# Shaping a nanobody interface against a YecR-like lipoprotein

A surface that sets carboxylates beside an aromatic ring poses a mixed chemical problem: a binder must cover nonpolar atoms while replacing the water it strips from charged ones. The YecR-like lipoprotein from Acetobacteraceae presents such a site. All structures and binding effects described here are computed, and none is measured.

Target sequence: MNYRFLSLGLFLLSSCSVDITPKAVGGSKSDGTVTLGYEYGQFDRPNVDMAAAQASAERRCIAWGYKHAEPFDAADNVCEQRNLYGTCTHTRVNIRYQCVN

Starting nanobody: QVQLVETGGGLVQAGGSLRLSCAASGNTDSIVSMGWYRQAPGKQRELVAAIWRNGNAEYADSVQGRFTISRDNAKNAVYLQMNSLTPEDTAVYFCNAKMRASPDSYKYIRYWGQGTQVTVSS

Co-folded model of the target and the binder:
């Protein structure tokens, strides 16, 4: 038995690429903030459509009477689940935007 | 064009405080937010705090509750009050202004100051 098939099997277990479009999960018209969100697991490599996220936030800001949406720079990642070793197995990401004129 | 001038850096002992200032000049009407980033040796530049014209502010988790960003719209200036400093806060602190690239774009351009060194000794 040669070992070439064993090497291929190990290579496929590391991670999976997933395409994600963030969805609206909150916001405040009075503060002019829009929050989009998505989730991924520890074996995912998220490929996030940031252009779609920006467009979604822009539409909400315009509907409220602002002109544009600007993303917050601060990261907003929350670990939703950990394994017995403390490793995060499920992550929620919030993408916040400030509506501006 | 916008120019940013930082002041207030220096050496302080752990538990101490510093106040950073950044004055903007030039085409300041196009600025949508101003803020502070920092870079420690061997690390990537990271957000510290930012503030929009309406006064809404954001903070990195590591400085929440210890640092306060504020702005004076009449002077086109932002300030960072840094309290309860620890050696992990040692870095070069950069002022940043974010401007829309054009009236019809959601993309932005960033202008940066020269940076000011903050060193927190134990």
């Amino acid at each position: 038995m040669n070992y070439r098939f064993l090497s291929l099997g190990l290579f496929l277990l590391s991670s999976c690429s997933v395409d994600i479009t963030p969805k609206a999960v909150g916001g405040s018209k009075s503060d002019g903030t829009v929050t989009l969100g998505y989730e991924y697991g520890q074996f995912d490599r998220p490929n996030v459509d940031m252009a779609a996220a920006q467009a979604s936030a822009e539409r909400r800001c315009i509907a409220w009477g602002y002109k544009h949406a600007e993303p917050f720079d601060a990261a907003d990642n929350v670990c939703e689940q950990r394994n017995l070793y403390g490793t995060c197995t499920h992550t929620r990401v919030n993408i916040r935007y400030q509506c501006v004129n | 064009q916008v120019q940013l001038v930082e002041t207030g850096g220096g050496l302080v002992q752990a538990g101490g405080s510093l106040r950073l200032s950044c004055a903007a000049s030039g085409n300041t009407d196009s600025i949508v937010s101003m803020g502070w980033y920092r870079q420690a040796p061997g690390k990537q530049r990271e957000l510290v705090a930012a503030i929009w014209r309406n006064g809404n502010a954001e903070y990195a988790d590591s400085v929440q509750g210890r640092f306060t960003i504020s702005r004076d719209n009449a002077k086109n200036a932002v300030y960072l009050q840094m309290n309860s400093l620890t050696p992990e806060d040692t870095a070069v602190y950069f002022c940043n202004a974010k401007m829309r690239a054009s009236p019809d774009s959601y993309k932005y351009i960033r202008y940066w100051g020269q940076g000011t060194q903050v060193t927190v000794s134990s």

Numbering is sequential along each chain and follows no antibody convention. The site includes target E70, P71, F72, D73 and A74, with H68 and Q98 nearby. Each round modifies the parent, meaning the best design so far.

## 1. Y59G

Binder Y59, in CDR2, only grazes target A74. With Y59G, the binder is predicted to end up binding about as well as before, and the parent stays. Glycine also grazes A74, and binder N56 gains packing against target Q98. The ring probably contributes little.

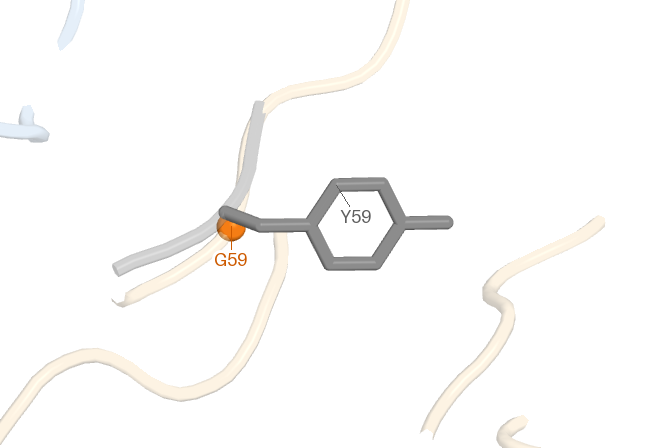
Y59G, with the old side chain gray and the new orange; target residues, blue in close-ups, are too distant to appear here. Dashes in these pictures mark polar contacts in a single prediction; only those that persist from model to model count as bonds in the text.

## 2. W52L

W52L replaces a CDR2 tryptophan that rests against target F72 and Q98. The change seems to hurt predicted binding and is dropped. The variant cannot be placed reliably, but leucine plausibly lacks the flat face that suits this patch.

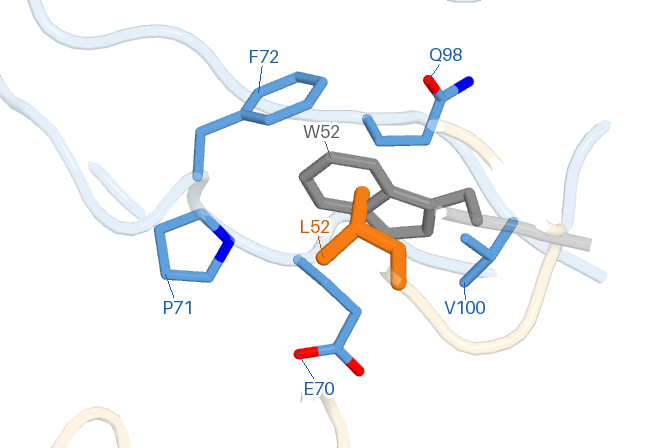
W52L beside target E70, F72 and Q98.

## 3. V32M and N54S

In CDR1, V32 brushes target E70 and V100; in CDR2, N54 brushes target D31 and Q98. Carrying V32M and N54S, the binder forms a modelled interaction that roughly matches the parent's, so neither is kept. M32 packs against E70 and S54 hydrogen-bonds to Q98, yet these contacts bring no evident net benefit.

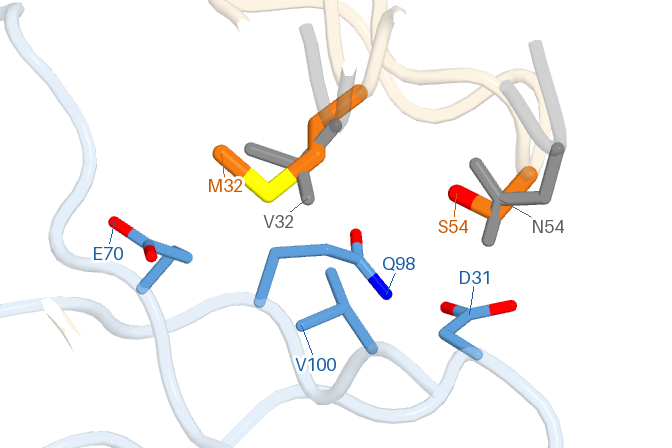
V32M and N54S with target D31, E70, Q98 and V100.

## 4. W52Y and S105L

W52Y changes the ring lying against target F72 and Q98, while S105L replaces a CDR3 serine that skims target H68. The variant is predicted to bind less strongly than the parent. Its placement is uncertain, and the loss cannot be assigned to either substitution.

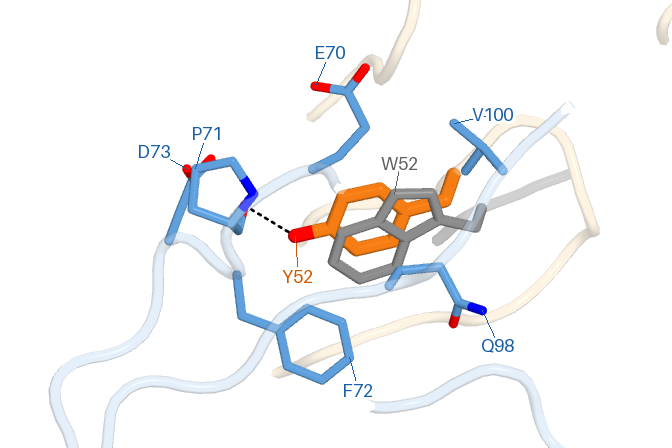
W52Y near target E70, F72 and Q98.

## 5. W52F and E58Y

W52F shrinks the same ring. E58Y replaces a CDR2 glutamate that lies against target F72 and D73, also meets A74, and hydrogen-bonds to the backbone of the latter two. With this pair, the binder ends up with worse predicted binding. No dependable structure emerges, and either substitution could be responsible.

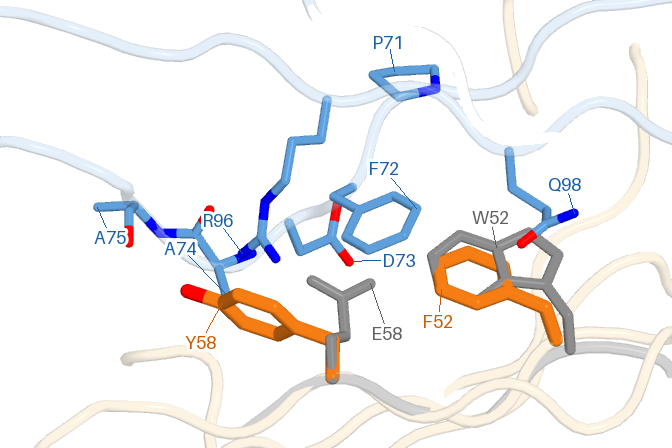
W52F and E58Y laid onto the parent's pose, near target F72, D73, A74 and Q98.

## 6. Y59M and R110Y

Binder Y59 lightly touches target A74, whereas R110, in CDR3, forms a salt bridge with target D73. Together, Y59M and R110Y seem to hurt modelled binding. The new contacts are unresolved. Since position 59 tolerates glycine, removal of the positive charge beside D73 is the likelier cause.

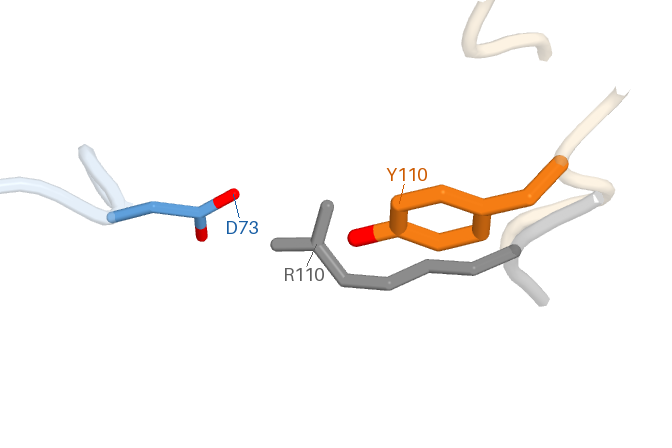
R110Y beside target D73.

## 7. E58Y

E58Y now appears alone, replacing the glutamate that bonds to the backbone of target D73 and A74 despite sitting near the negative charge of D73. Carrying it, the binder forms a weaker predicted interaction than the parent. No reliable pose results, but the backbone bonds may be worth more than relief from repulsion. This substitution could also account for the loss in round 5.

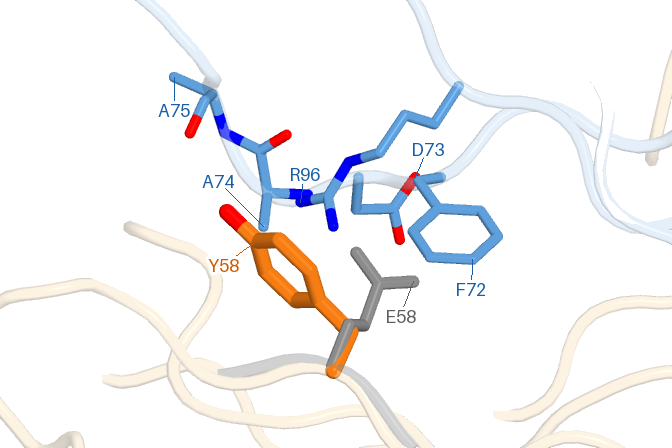
E58Y laid onto the parent's pose, near target F72, D73 and A74.

## 8. Y106F and R110L

Y106F removes the hydroxyl of a CDR3 tyrosine that leans on target Q54, and R110L removes the arginine paired with target D73. The variant is computed to bind less strongly than the parent, with uncertain geometry. A second loss involving R110 suggests that its salt bridge matters, although neither round isolates it.

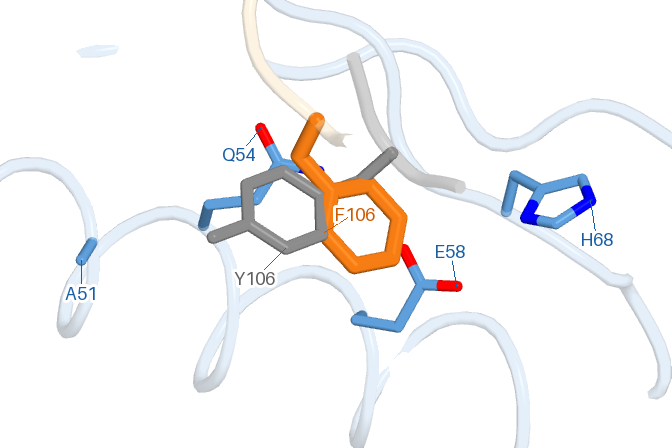
Y106F with target A51, Q54, E58 and H68.

## 9. W52G

W52G deletes the side chain that covers target F72 and Q98. The binder ends up binding worse in the prediction, so the starting design remains the parent. No trustworthy pose is available; as with leucine, the loss of an aromatic face is a reasonable explanation.

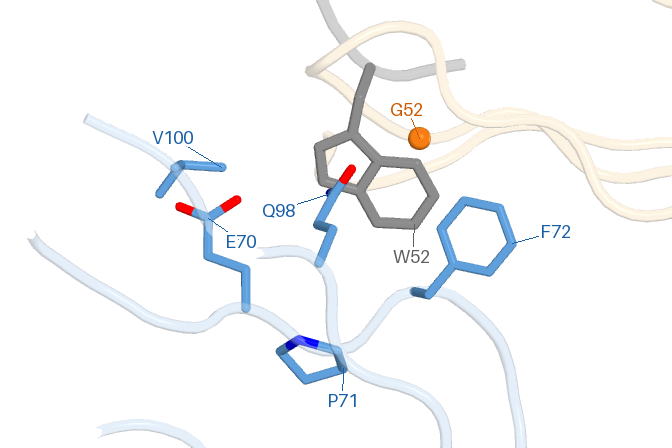
W52G beside target E70, F72 and Q98.

## 10. W52F and Y106P

W52F alters the ring against target F72 and Q98, and Y106P replaces the tyrosine against target Q54. The combined change seems to help predicted binding, and this variant becomes the parent.

F52 retains both partners and adds target E70, while P106 makes no lasting contact. Binder K98, in CDR3, gains packing and a salt bridge with E70, and binder E58 loses its packing against target A74. A smaller ring or a stiffer loop may let K98 engage E70, but neither substitution can be credited alone.

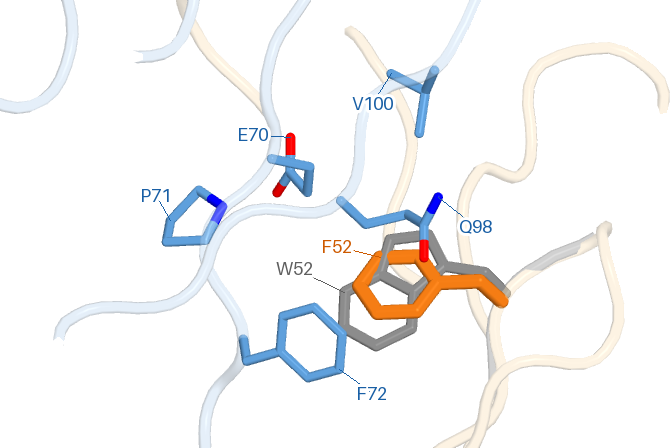
W52F among target E70, P71, F72, Q98 and V100.

## 11. F52Y

F52Y adds a hydroxyl to the ring that meets target E70, F72 and Q98. Carrying it, the binder forms a far weaker modelled interaction than the parent. Y52 touches the same residues, so the contacts do not explain the loss. One possibility is that the hydroxyl sheds water without finding a hydrogen-bond partner.

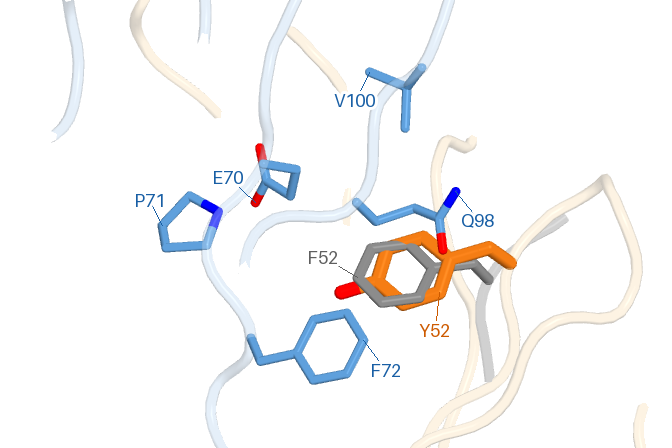
F52Y beside target E70, F72 and Q98.

## 12. Y108T

Y108T replaces a CDR3 tyrosine that lies against target E70. The variant is predicted to bind far more strongly than the parent and takes its place.

T108 keeps the packing and adds a hydrogen bond to E70, although the backbone of binder P103 loses its bond to target H68. The shorter side chain probably holds its hydroxyl at a distance that suits E70, where tyrosine carries that group too far out.

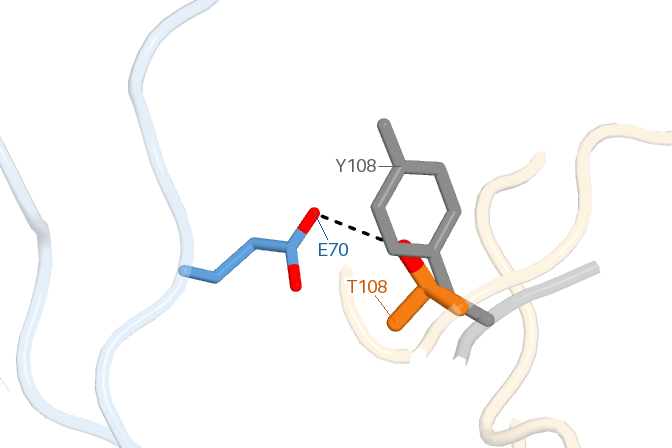
Y108T beside target E70.

## 13. E58H and P106G

Binder E58 rests against target F72 and D73 and bonds to the backbone of D73 and A74; P106 now grazes target E58, H68 and E70. With E58H and P106G, predicted binding ends up worse.

H58 preserves the packing and the D73 bond but loses the A74 bond. G106 only brushes H68, which gains a hydrogen bond from the backbone of binder S105. The missing bond, a looser loop, or both may be responsible.

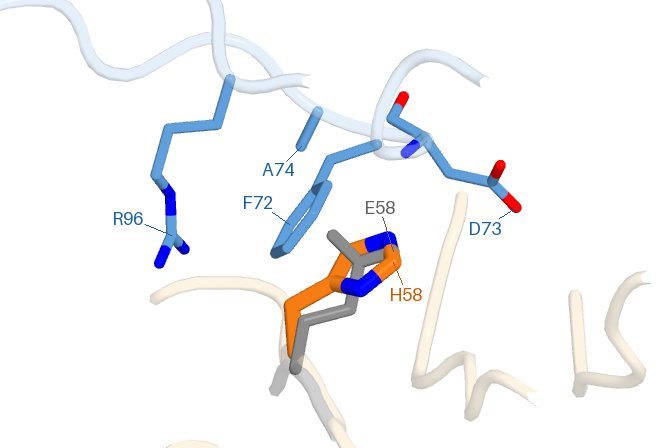
E58H with target F72, D73, A74 and R96.

## 14. T28I

T28I affects a CDR1 threonine with no persistent target contact. The change seems to do essentially nothing to predicted binding and is not retained. Isoleucine likewise finds no steady partner, presumably because the position lies outside the interface.

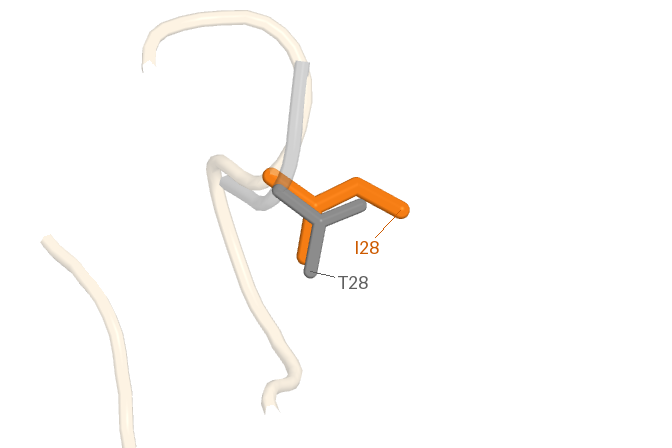
T28I, with no target residue near enough to be drawn.

## 15. N54L

N54L replaces the CDR2 asparagine that skims target D31 and Q98. Carrying it, the binder forms a weaker computed interaction than the parent. L54 makes only glancing contact with target Y66, Q98 and C99. Given that serine is tolerated alongside V32M, this position may prefer a small polar side chain.

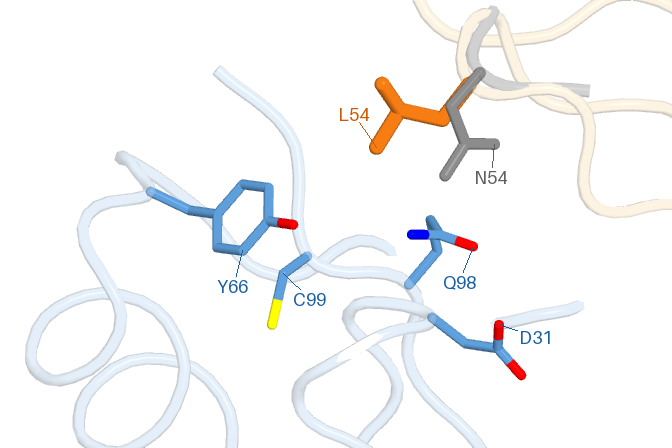
N54L with target D31, Y66, Q98 and C99.

## 16. P106I

P106I replaces the proline that lightly touches target E58, H68 and E70. The variant is expected to bind about as strongly as the parent, which stays. I106 packs against target Q54 and the helical target residue E58 without clear benefit. Proline's rigidity therefore appears dispensable.

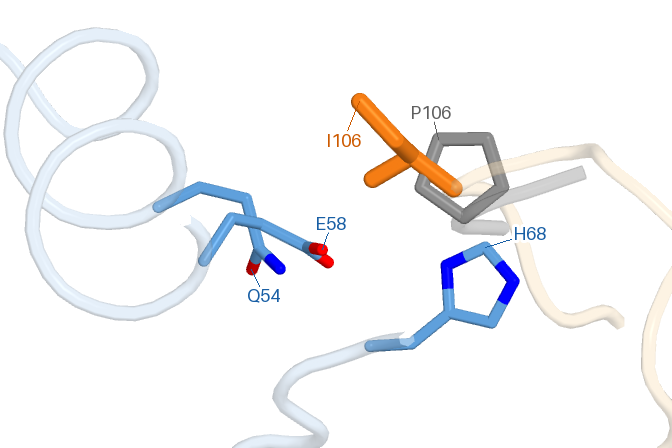
P106I with target Q54, E58 and H68.

## 17. E58N and K98H

E58N replaces the binder glutamate bonded to the backbone of target D73 and A74. K98H replaces a lysine that packs against target E70, forms salt bridges with E70 and D73, and bonds to the P71 backbone. With both, the binder ends up with far worse predicted binding.

The complex cannot be modelled with confidence. Histidine is shorter than lysine and mostly neutral, so it probably cannot span both carboxylates, while asparagine may fall short of the backbone. Their separate effects are unknown.

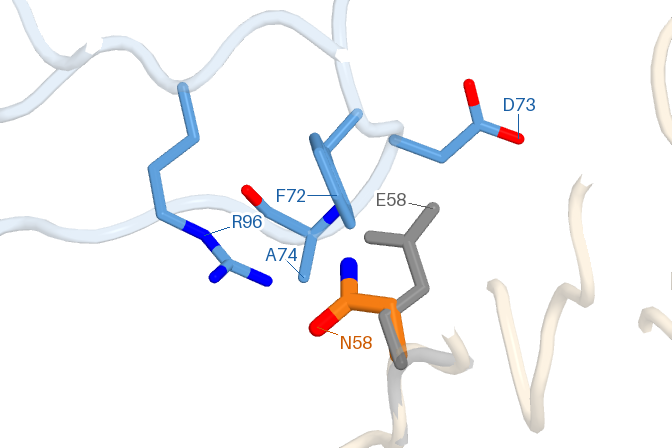
E58N laid onto the parent's pose, near target F72, D73, A74 and R96.

## The resulting design and the preferences of the site

The best design comes from round 12 and carries W52F, Y106P and Y108T. It is predicted to bind far better than the starting nanobody, through a confidently modelled interface.

Final sequence: QVQLVETGGGLVQAGGSLRLSCAASGNTDSIVSMGWYRQAPGKQRELVAAIFRNGNAEYADSVQGRFTISRDNAKNAVYLQMNSLTPEDTAVYFCNAKMRASPDSPKTIRYWGQGTQVTVSS

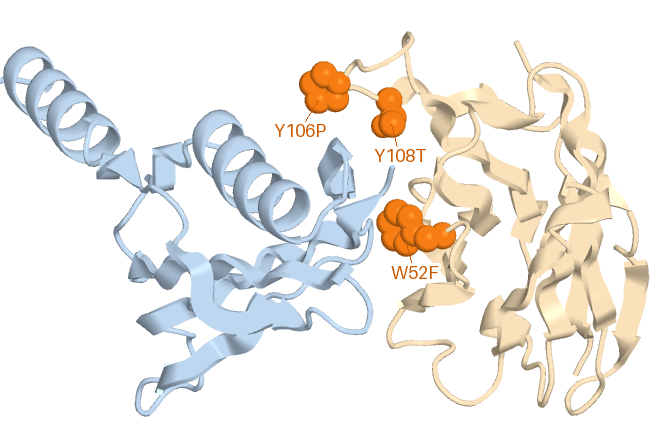
The final complex, with the target pale blue, the binder pale orange and the side chains that differ from the start as orange spheres.

The predictions favor an aromatic contact surrounded by well-placed polar groups. At binder position 52, phenylalanine covers target E70, F72 and Q98, and tryptophan is workable. At 108, threonine offers E70 a hydroxyl on a short side chain, giving the clearest predicted gain from a single substitution.

The predictions also favor retaining the network around target D73: binder K98 bridging it and E70, R110 supplying further positive charge, and E58 bonding to the backbone despite the nearby like charge. Support for K98 and R110 comes from paired substitutions only. Binder Y37, L47, N56 and R100 also make contacts but remain untested.

The choices to avoid, on these predictions, are tyrosine, leucine or glycine at binder position 52, tyrosine at 58, leucine at 54, and probably loss of charge at 98 or 110. Positions 28, 59 and 106 appear more permissive, and added contact at the margins does not by itself improve predicted binding.